The binder covers a patch of β-strands and a neighboring helical segment on an amine oxidase domain-containing protein from Asticcacaulis. Two valines and a tryptophan give this surface its hydrophobic character, with charged and polar groups around them.

Target sequence: MRTSLAIIGAGLAGLTAGQRLIRRGFHVDIFDKGRGPGGRMSTRRETLAGQNLHFDHGAQYFTVRDRRFAAQVKTWEAQGLVAPWPEAGPQAYTGTPMMCSPLVDMAQATGVRFGVRIDGMVRDAHGWHLVSDAGSFGPYDAAIVAIPAEQASELLRWPAPEMAAVAARQISQPCWTTLVALPAPMPGHPPVTRAQGPVLAWIAHNATKPGRADDNSWVLQSTPGWAQANLALDRETAARMMIAAWRETNGGDLPEPAFSRGHLWRYARSAGSGEGYLWSDSRQVGVCGDWLIGPRVEAAWLSGFRLADAMAPLRTGT

Starting minibinder, 65 residues: MEFNYTREEFLRLLRRALREGDEIKIKRFREDGRRMALVYVYDPSKEPLYAKIIPDEDLERVLAE

Backbone model:
Amino acid sequence: MRTSLAIIGAGLAGLTAGQRLIRRGFHVDIFDKGRGPGGRMSTRRETLAGQNLHFDHGAQYFTVRDRRFAAQVKTWEAQGLVAPWPEAGPQAYTGTPMMCSPLVDMAQATGVRFGVRIDGMVRDAHGWHLVSDAGSFGPYDAAIVAIPAEQASELLRWPAPEMAAVAARQISQPCWTTLVALPAPMPGHPPVTRAQGPVLAWIAHNATKPGRADDNSWVLQSTPGWAQANLALDRETAARMMIAAWRETNGGDLPEPAFSRGHLWRYARSAGSGEGYLWSDSRQVGVCGDWLIGPRVEAAWLSGFRLADAMAPLRTGT
Amino acid sequence: MEFNYTREEFLRLLRRALREGDEIKIKRFREDGRRMALVYVYDPSKEPLYAKIIPDEDLERVLAE
């Protein structure tokens, strides 16, 4: 009988761990509260006047430093799931046709139960039971928690308080993101601007990324300091203020947006605990996520990768 | 078998925890139309932590005592 495990979270860390463990002969169930994969690599779809627009509203690009992640990126590139985006830098990549594309592929290959919010865990003599509003799942021989640090801290506070304490020490920086559709082109505006002012850190013509099907999607991201000072704004007010800051940098010459919407990433970036991953042999529970290494897409992948490798010998007699 | 409590043994532990003012966490949910509760009891000694899924009616009865 195969060793069974559950993974809570279908971001890049959870999907990477799941994929590796499935290949090692584990039975793996993956749960995510969202409607689709991606987490902070997600892509938002909006329909405007019959046209579908896609906005990469979280991570804008990623870079490659580790040889193991480089091998994964080469595979994704050969599949048409990522491509270079040199406007963001010489080693920058983005998902194609959307930032979430490689995660969608991984989720399909591993299987994910979307729309299931796991917010309770309990272990008995038969293993780990996971609880949602709609029921319980399990038992499992082991569990992996692959969600952001604050959520991991809340989930683990009771069943694994020492692991929850590691997560609770993380200090995350927030980010306001504004999605913008313009009614007309902006010739001469660069595809990427890293603003130096107090409000905007990033302006991207999302439509210029490889494989995008529209011409008028833009993404603005705030500085961490502005987001921290403005956590209480509603989405419409945050969007208006960020667009006003953009208009000011263009000498007041920005067309009225056909669409705009704000989105707060309260826990957008964490400096990283340095742990890499967590594993408790006595509890049979592990933790992975970018917040265990650093605020990079590669870090999420590496954290899941390393945890899976540490767990792979657990059932050598099977 | 570190969590080998019967339902009745767990309810006795829960009654003691309520009398002693120990911290308790409750997550209520439904399973196949039945009301259920995941109950954690924080032992001040931190060993052992008591936790079990029980029918909500059992939890409600203990809380009403």
């Amino acid at each position: 009988m195969r060793t069974s495990l559950a993974i809570i979270g279908a971001g890049l860390a959870g999907l990477t761990a799941g994929q590796r463990l499935i290949r090692r002969g584990f039975h793996v169930d993956i749960f995510d509260k969202g409607r689709g994969p991606g987490g902070r690599m997600s892509t938002r779809r909006e329909t405007l006047a019959g046209q579908n627009l896609h906005f990469d509203h979280g991570a804008q690009y990623f870079t490659v430093r580790d040889r193991r992640f480089a091998a994964q990126v080469k595979t994704w590139e050969a599949q048409g799931l990522v491509a270079p985006w040199p406007e963001a830098g010489p080693q920058a990549y983005t998902g194609t046709p959307m930032m979430c594309s490689p995660l969608v592929d991984m989720a399909q290959a591993t299987g994910v139960r979307f729309g299931v919010r796991i917010d309770g865990m309990v272990r008995d003599a038969h293993g780990w039971h996971l609880v949602s509003d709609a029921g319980s799942f399990g038992p499992y021989d082991a569990a992996i928690v692959a969600i952001p640090a604050e959520q991991a801290s809340e989930l683990l506070r009771w069943p694994a308080p020492e692991m929850a304490a590691v997560a609770a020490r993380q200090i995350s920086q927030p980010c306001w993101t504004t999605l913008v559709a313009l009614p007309a082109p902006m010739p001469g505006h660069p595809p990427v601007t890293r603003a130096q002012g107090p409000v905007l850190a990033w302006i991207a013509h999302n439509a210029t990324k490889p494989g995008r099907a529209d011409d008028n999607s833009w993404v603005l991201q705030s500085t961490p300091g502005w987001a921290q000072a403005n956590l209480a704004l509603d989405r419409e007010t945050a969007a208006r203020m960020m667009i006003a800051a953009w208009r000011e940098t263009n000498g007041g010459d920005l067309p009225e947006p056909a669409f705009s919407r704000g989105h707060l990433w309260r826990y957008a970036r964490s400096a990283g605990s340095g742990e890499g991953y967590l594993w408790s042999d006595s509890r049979q529970v592990g933790v992975c996520g970018d917040w265990l290494i650093g605020p990079r897409v590669e870090a999420a992948w590496l954290s899941g990768f390393r945890l899976a490798d540490a767990m792979a010998p657990l059932r050598t007699g099977t | 078998m570190e969590f080998n409590y019967t339902r009745e043994e767990f309810l006795r532990l829960l009654r003691r925890a309520l009398r002693e003012g120990d911290e308790i966490k409750i997550k209520r949910f439904r399973e196949d139309g039945r009301r259920m509760a995941l109950v954690y009891v924080y032992d001040p000694s931190k060993e052992p932590l008591y936790a079990k899924i029980i029918p909500d009616e059992d939890l409600e009865r203990v809380l009403a005592e």

All structures and binding changes here are computed, and none is measured experimentally.

Target residues in this patch are numbered above 100, and all lower numbers belong to the binder. At the start, binder Phe29, Leu38 and Ile53 cover the area around target Val122 and Val131, while Glu23, Lys25, Tyr40, Tyr42 and Leu49 gather at target Trp158. Salt bridges join binder Glu2 to Arg123, Glu23 to Arg157, and Lys27 to Asp119 and Asp133. This design serves as the current lead until a mutant improves on it.

E2R+E31K+L38I is predicted to weaken binding greatly. Arg2 loses the salt bridge that glutamate makes with target Arg123, and Lys31 keeps a hydrogen bond to Ser136 but gives up the one to its backbone. Ile38 touches the same residues as leucine. Lost polar contacts or a poorer fit of the β-branched side chain could be responsible, and the starting design is kept.

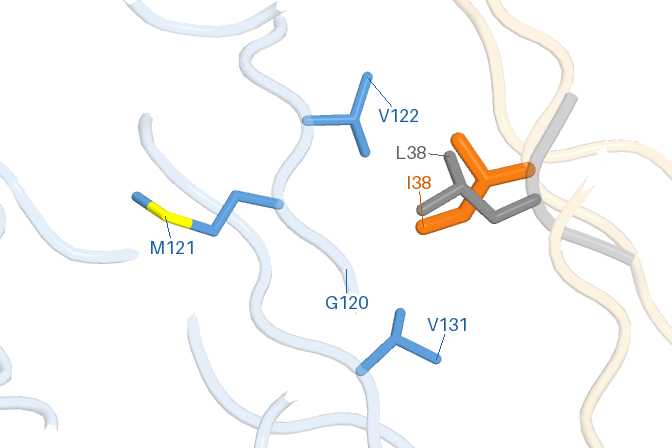
L38I beside target Gly120, Val122 and Val131, with the old side chain in gray, the new one in orange and target residues in blue. These views use one predicted model apiece and draw its polar contacts as dashes; some don't hold up in repeat predictions, and the text doesn't count them.

F3S+E23I+Y42F is predicted to be neutral and is not adopted. Binder position 3 only grazes the target with either side chain. Ile23 gives up both the Arg157 salt bridge and contact with Trp158, while Phe42 stays against that tryptophan without a hydroxyl. New contacts from binder Met1, Asn4 and Pro48 may offset the losses.

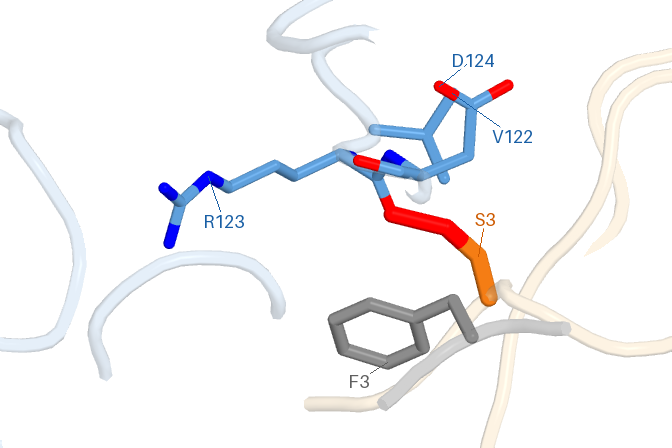
F3S near target Val122, Arg123 and Asp124.

The calculation strongly disfavors F3I+K27R+L38Y. The mutant cannot be placed reliably on the target, so only the old contacts offer clues. Leu38 lies on target Gly120 between the two valines, where a tyrosine may be too bulky. Arg27 preserves the positive charge, though perhaps not the geometry, of lysine.

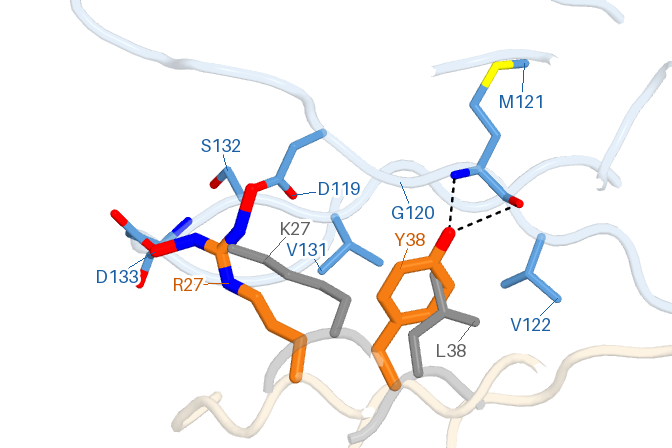
L38Y and K27R with target Asp119, Gly120, Val122, Val131 and Asp133.

With F29Y+Y40F+I53Q, predicted affinity decreases. Tyr29 covers the same target residues as phenylalanine. Phe40 still rests on Trp158 and Pro159, but lacks the hydroxyl that bonds to the Met121 backbone. Gln53 stays on Val122 and gains a hydrogen bond to Ser136, as binder Glu31 loses one. The missing hydroxyl and a polar amide beside the valine are both plausible costs.

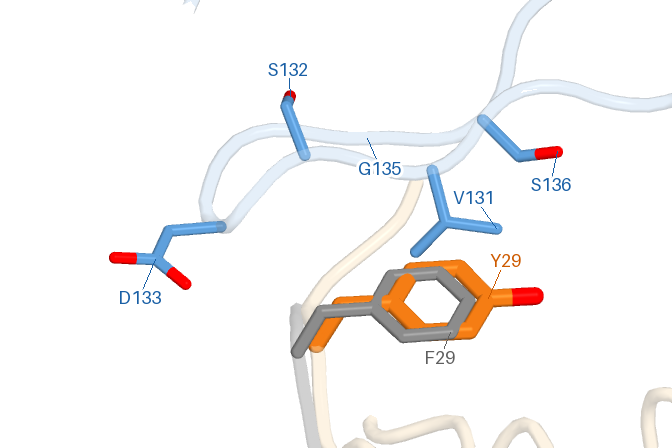
F29Y against target Val131, Asp133, Gly135 and Ser136.

E23F+K52E+I53V is predicted to be highly deleterious, and no dependable bound arrangement emerges. Phenylalanine cannot reproduce the Glu23 salt bridge to target Arg157, and valine has less reach toward Val122 than Ile53. Lys52 hardly meets the target, so the contacts say little about its charge reversal.

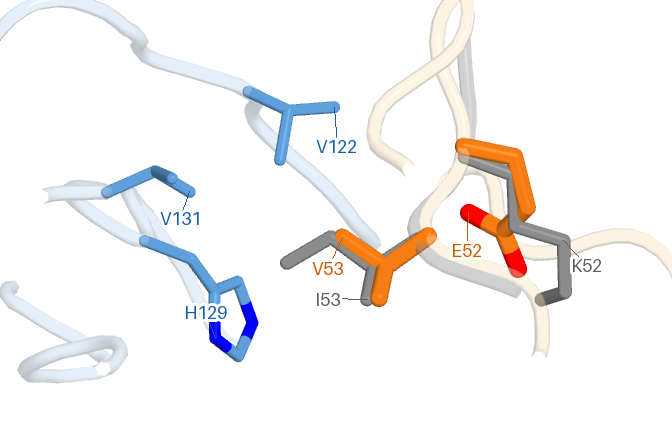
I53V and K52E in superposed designs, with target Val122, His129 and Val131.

Predicted affinity falls sharply for K27Y+L38P+A51L, whose position on the target is uncertain. Tyrosine removes the charge that pairs Lys27 with two target aspartates. Proline lacks a backbone NH and may distort the binder's second strand, while Leu51 adds bulk where alanine just brushes Val122.

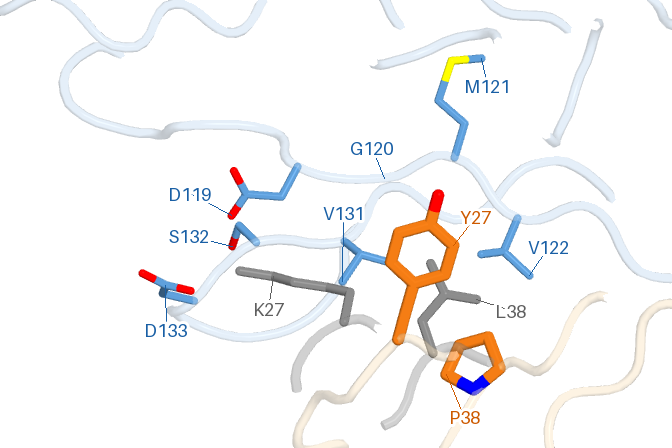
K27Y and L38P with target Asp119, Gly120, Val122, Val131 and Asp133.

E23M+R30L+L38W is also strongly disfavored by the calculation, with no trustworthy model of the complex. Tryptophan may overfill the space Leu38 occupies between the target valines, and Met23 cannot form a salt bridge with Arg157. Arg30 bonds to target Asp133 and Gly135 through its backbone, which leucine could in principle do too.

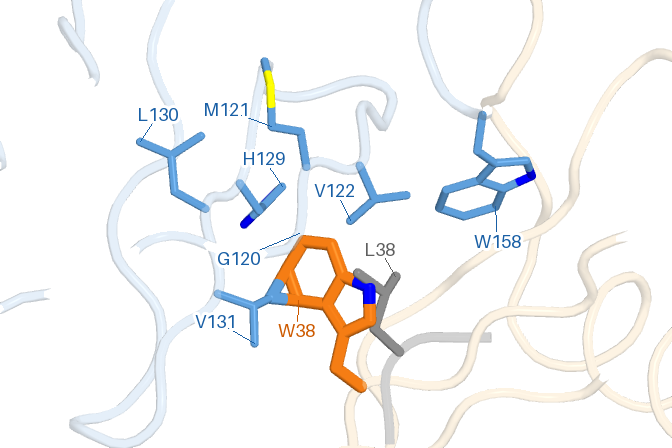
L38W among target Gly120, Val122, His129, Val131 and Trp158.

F3S+E23I+E31Q is predicted to weaken binding. Gln31 retains both hydrogen bonds to target Ser136, and Ile23 touches Trp158 but has no charge for Arg157. Elsewhere, binder Arg30 loses its backbone bond to Asp133 and Leu49 leaves Trp158. The earlier neutral mutant shares F3S+E23I, so the difference lies in adding E31Q, omitting Y42F, or both.

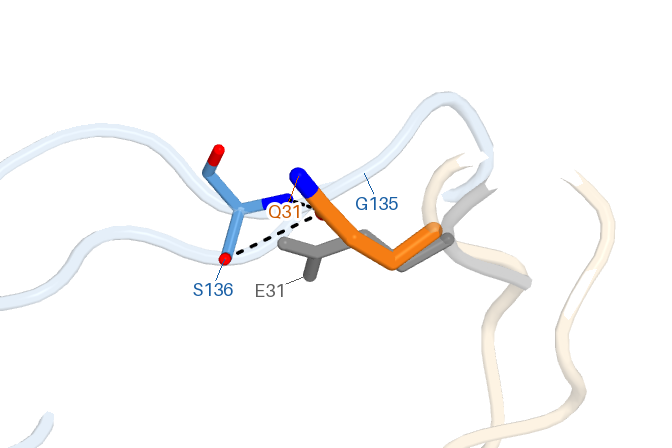
E31Q beside target Gly135 and Ser136.

For E23I+K27Y+A51L, the calculation gives a large decrease in affinity and leaves the binding mode unresolved. The substitutions remove the binder's charged partners for target Arg157, Asp119 and Asp133 at once. Since E23I has appeared in a neutral mutant, suspicion falls more on K27Y or A51L, which have only been tried together.

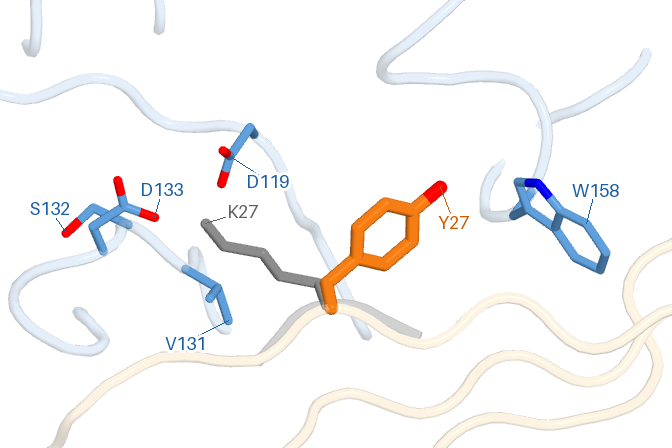
K27Y in superposed designs, with target Asp119, Val131, Asp133 and Trp158.

K27N+L38V+Y42V is predicted to be severely deleterious. No reliable complex is available to inspect, but all three side chains are shorter. Asn27 lacks lysine's charge and reach toward the target aspartates, Val38 probably covers less of the valine patch, and Val42 offers Trp158 no aromatic ring.

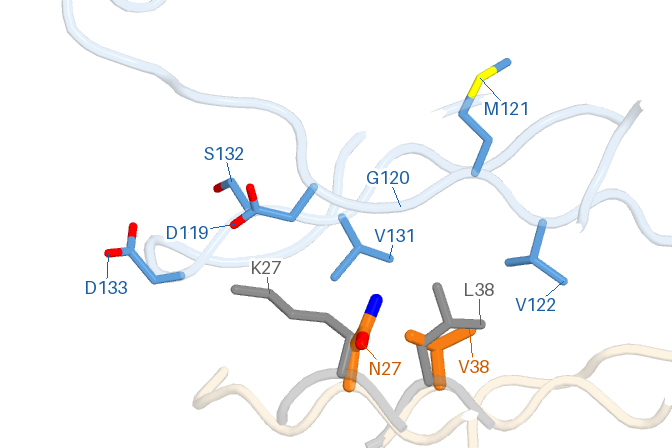
K27N and L38V with target Asp119, Gly120, Val122, Val131 and Asp133.

Much weaker binding is predicted for K27H+L38I+L49R, again without a well-defined placement. Histidine is shorter than lysine and mostly uncharged, and Arg49 puts a charge where leucine lies against target Trp158. L38I now appears in two strongly disfavored mutants, which suggests, without isolating the effect, that shape matters there as well as hydrophobicity.

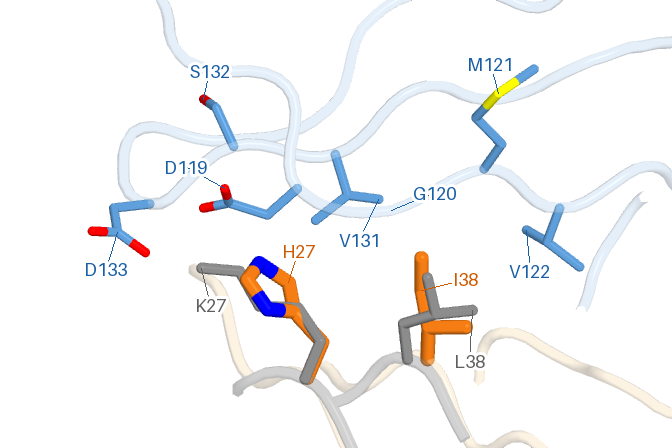
L38I and K27H with target Asp119, Gly120, Val122, Val131 and Asp133.

E2R+F3S+Y42F is predicted to strengthen binding and replaces the starting design as the current lead. Phe42 now lies against target Arg157 as well as Trp158. Binder Met1 and Pro48 join it at the tryptophan as Glu23 and Lys25 withdraw from that ring, and Pro48 also reaches Pro161. Ser3 remains peripheral and Arg2 has no stable partner, so the old Arg123 salt bridge appears dispensable. Compared with the neutral F3S+E23I+Y42F, this mutant keeps Glu23 and adds Arg2. Repacking around Trp158 may therefore pay off when Glu23 can still pair with Arg157, although no single substitution can take the credit.

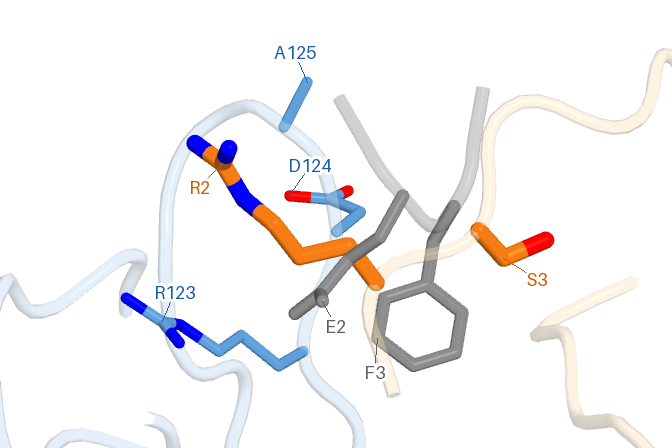
F3S and E2R near target Arg123, Asp124 and Ala125.

Adding M1P+K25E+K52A increases predicted affinity further, and all three substitutions are carried forward. In the previous lead, Lys25 pairs with target Glu154. Glu25 turns instead to Arg157, giving that arginine a second acidic partner alongside Glu23. Pro1 drops methionine's contacts around Trp158, and Ala52 only skims Val122. Meanwhile, binder Arg2 settles on His129 and hydrogen-bonds to Ser136, and Lys27 loses both salt bridges and its contact with Val131. The new charge pair is a plausible source of the gain, but the wider rearrangement may count too. Those Lys27 salt bridges are evidently not required in this model.

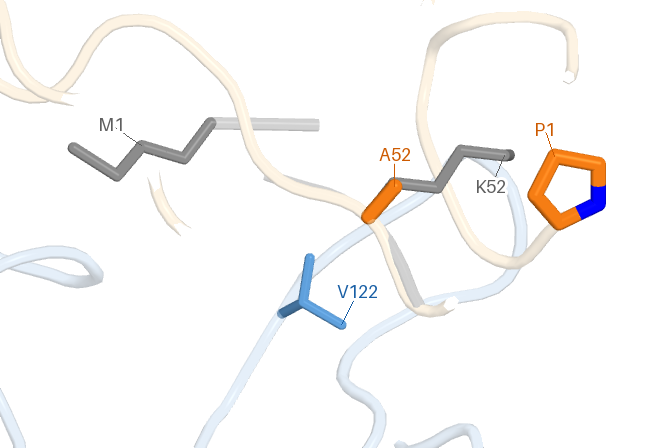
M1P and K52A in superposed designs, with target Val122.

T6K+D22Y+V41I leaves predicted affinity about where it is. Binder loop positions 6 and 22 make no lasting contact with the target before or after. Ile41 gains a backbone hydrogen bond to target Trp158, which brings no clear benefit, and the current lead stands.

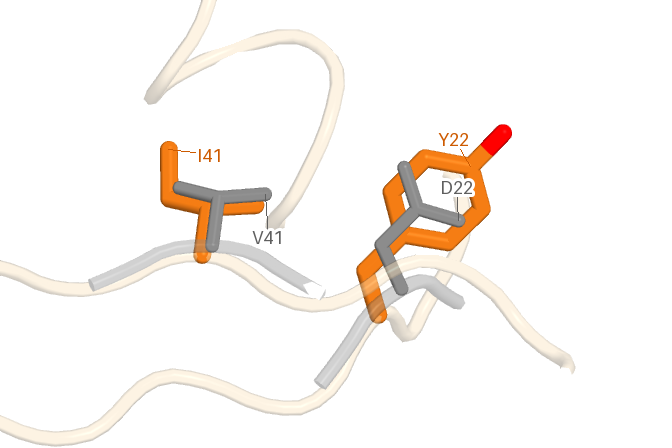
V41I and D22Y on the binder, with no target residue close enough to be drawn.

R2Q+K27H+R30H is heavily disfavored by the calculation. Gln2 loses arginine's contacts with target His129 and Ser136, and His27 keeps Asp119 but no longer reaches Gly120. His30 loses the backbone bond to Gly135, suggesting that side-chain changes can shift how the strand lies. A regained bond from binder Glu31 to the Ser136 backbone apparently does not compensate.

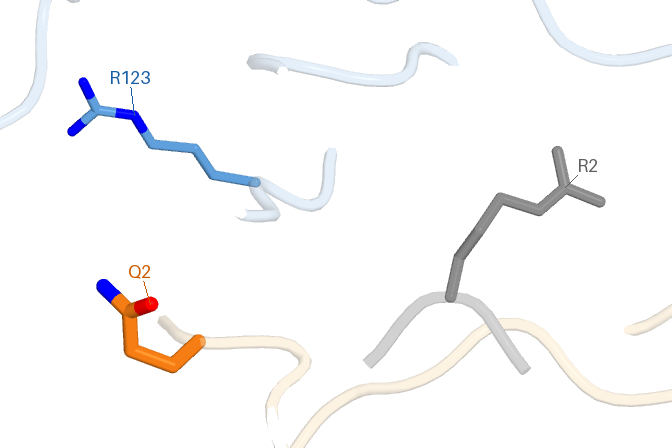
R2Q in superposed designs, with target Arg123.

I26V+E31Q+I54V comes out neutral in the prediction and is not carried forward. Binder positions 26 and 54 remain off the interface, while Gln31 adds a hydrogen bond to the target Ser136 backbone. Pro1 and Ser3 gain contacts, but Arg2 leaves His129 and Ser136, and Glu23 loses its bridge to Arg157. Gains and losses may cancel, and glutamine at position 31 seems tolerable in this setting.

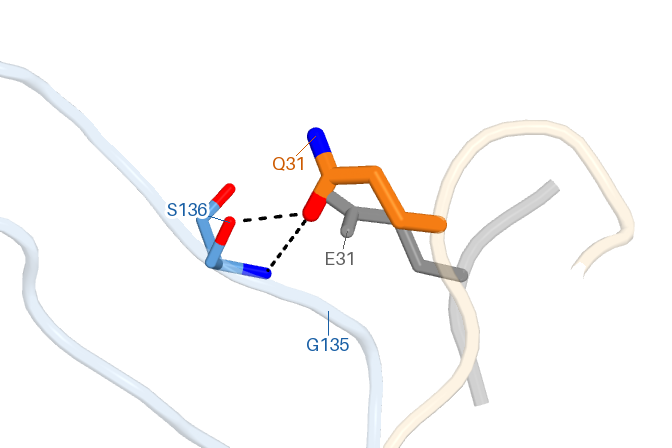
E31Q with target Gly135 and Ser136.

The best design overall is the starting binder with M1P+E2R+F3S+K25E+Y42F+K52A. It is predicted to bind much more strongly than the start, and its interface is modelled with confidence.

Final sequence: PRSNYTREEFLRLLRRALREGDEIEIKRFREDGRRMALVYVFDPSKEPLYAAIIPDEDLERVLAE

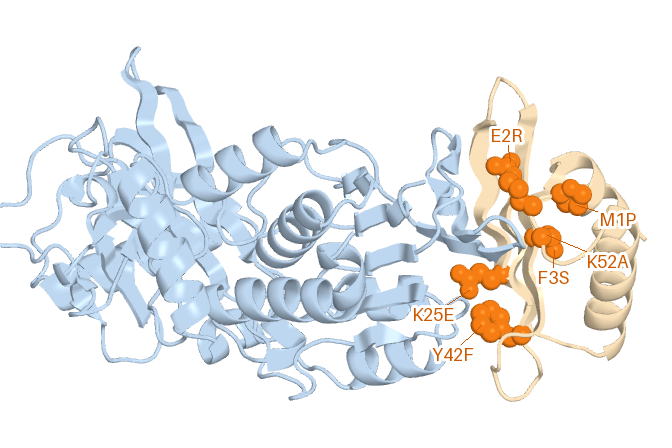
The whole final complex, with the target in pale blue, the binder in pale orange and side chains that differ from the start as orange spheres.

The predictions favor a binder that covers two hydrophobic areas. Around target Val122 and Val131, they favor an aromatic ring at binder position 29, leucine at 38 and isoleucine at 53. Around target Trp158, they favor aromatic Tyr40 and Phe42 with compact Pro48 and Ala51, supported by a backbone hydrogen bond from Tyr50. The Tyr40 hydroxyl looks worth keeping for its bond to the target Met121 backbone.

At the rim, the favored design offers acidic residues at 23 and 25 to target Arg157, hydrogen-bonding side chains at 2 and 31 to Ser136, and the Arg30 backbone to Gly135. Lys27 lies along target Asp119 and Gly120, where its long, slender shape may matter as much as its charge. The predictions argue most consistently against replacing Lys27 or Leu38: every mutant that alters either, even conservatively, is strongly disfavored, though each carries other substitutions too. The same caution applies, on less evidence, to changing Arg30, shortening Ile53 or putting polar side chains on either hydrophobic area.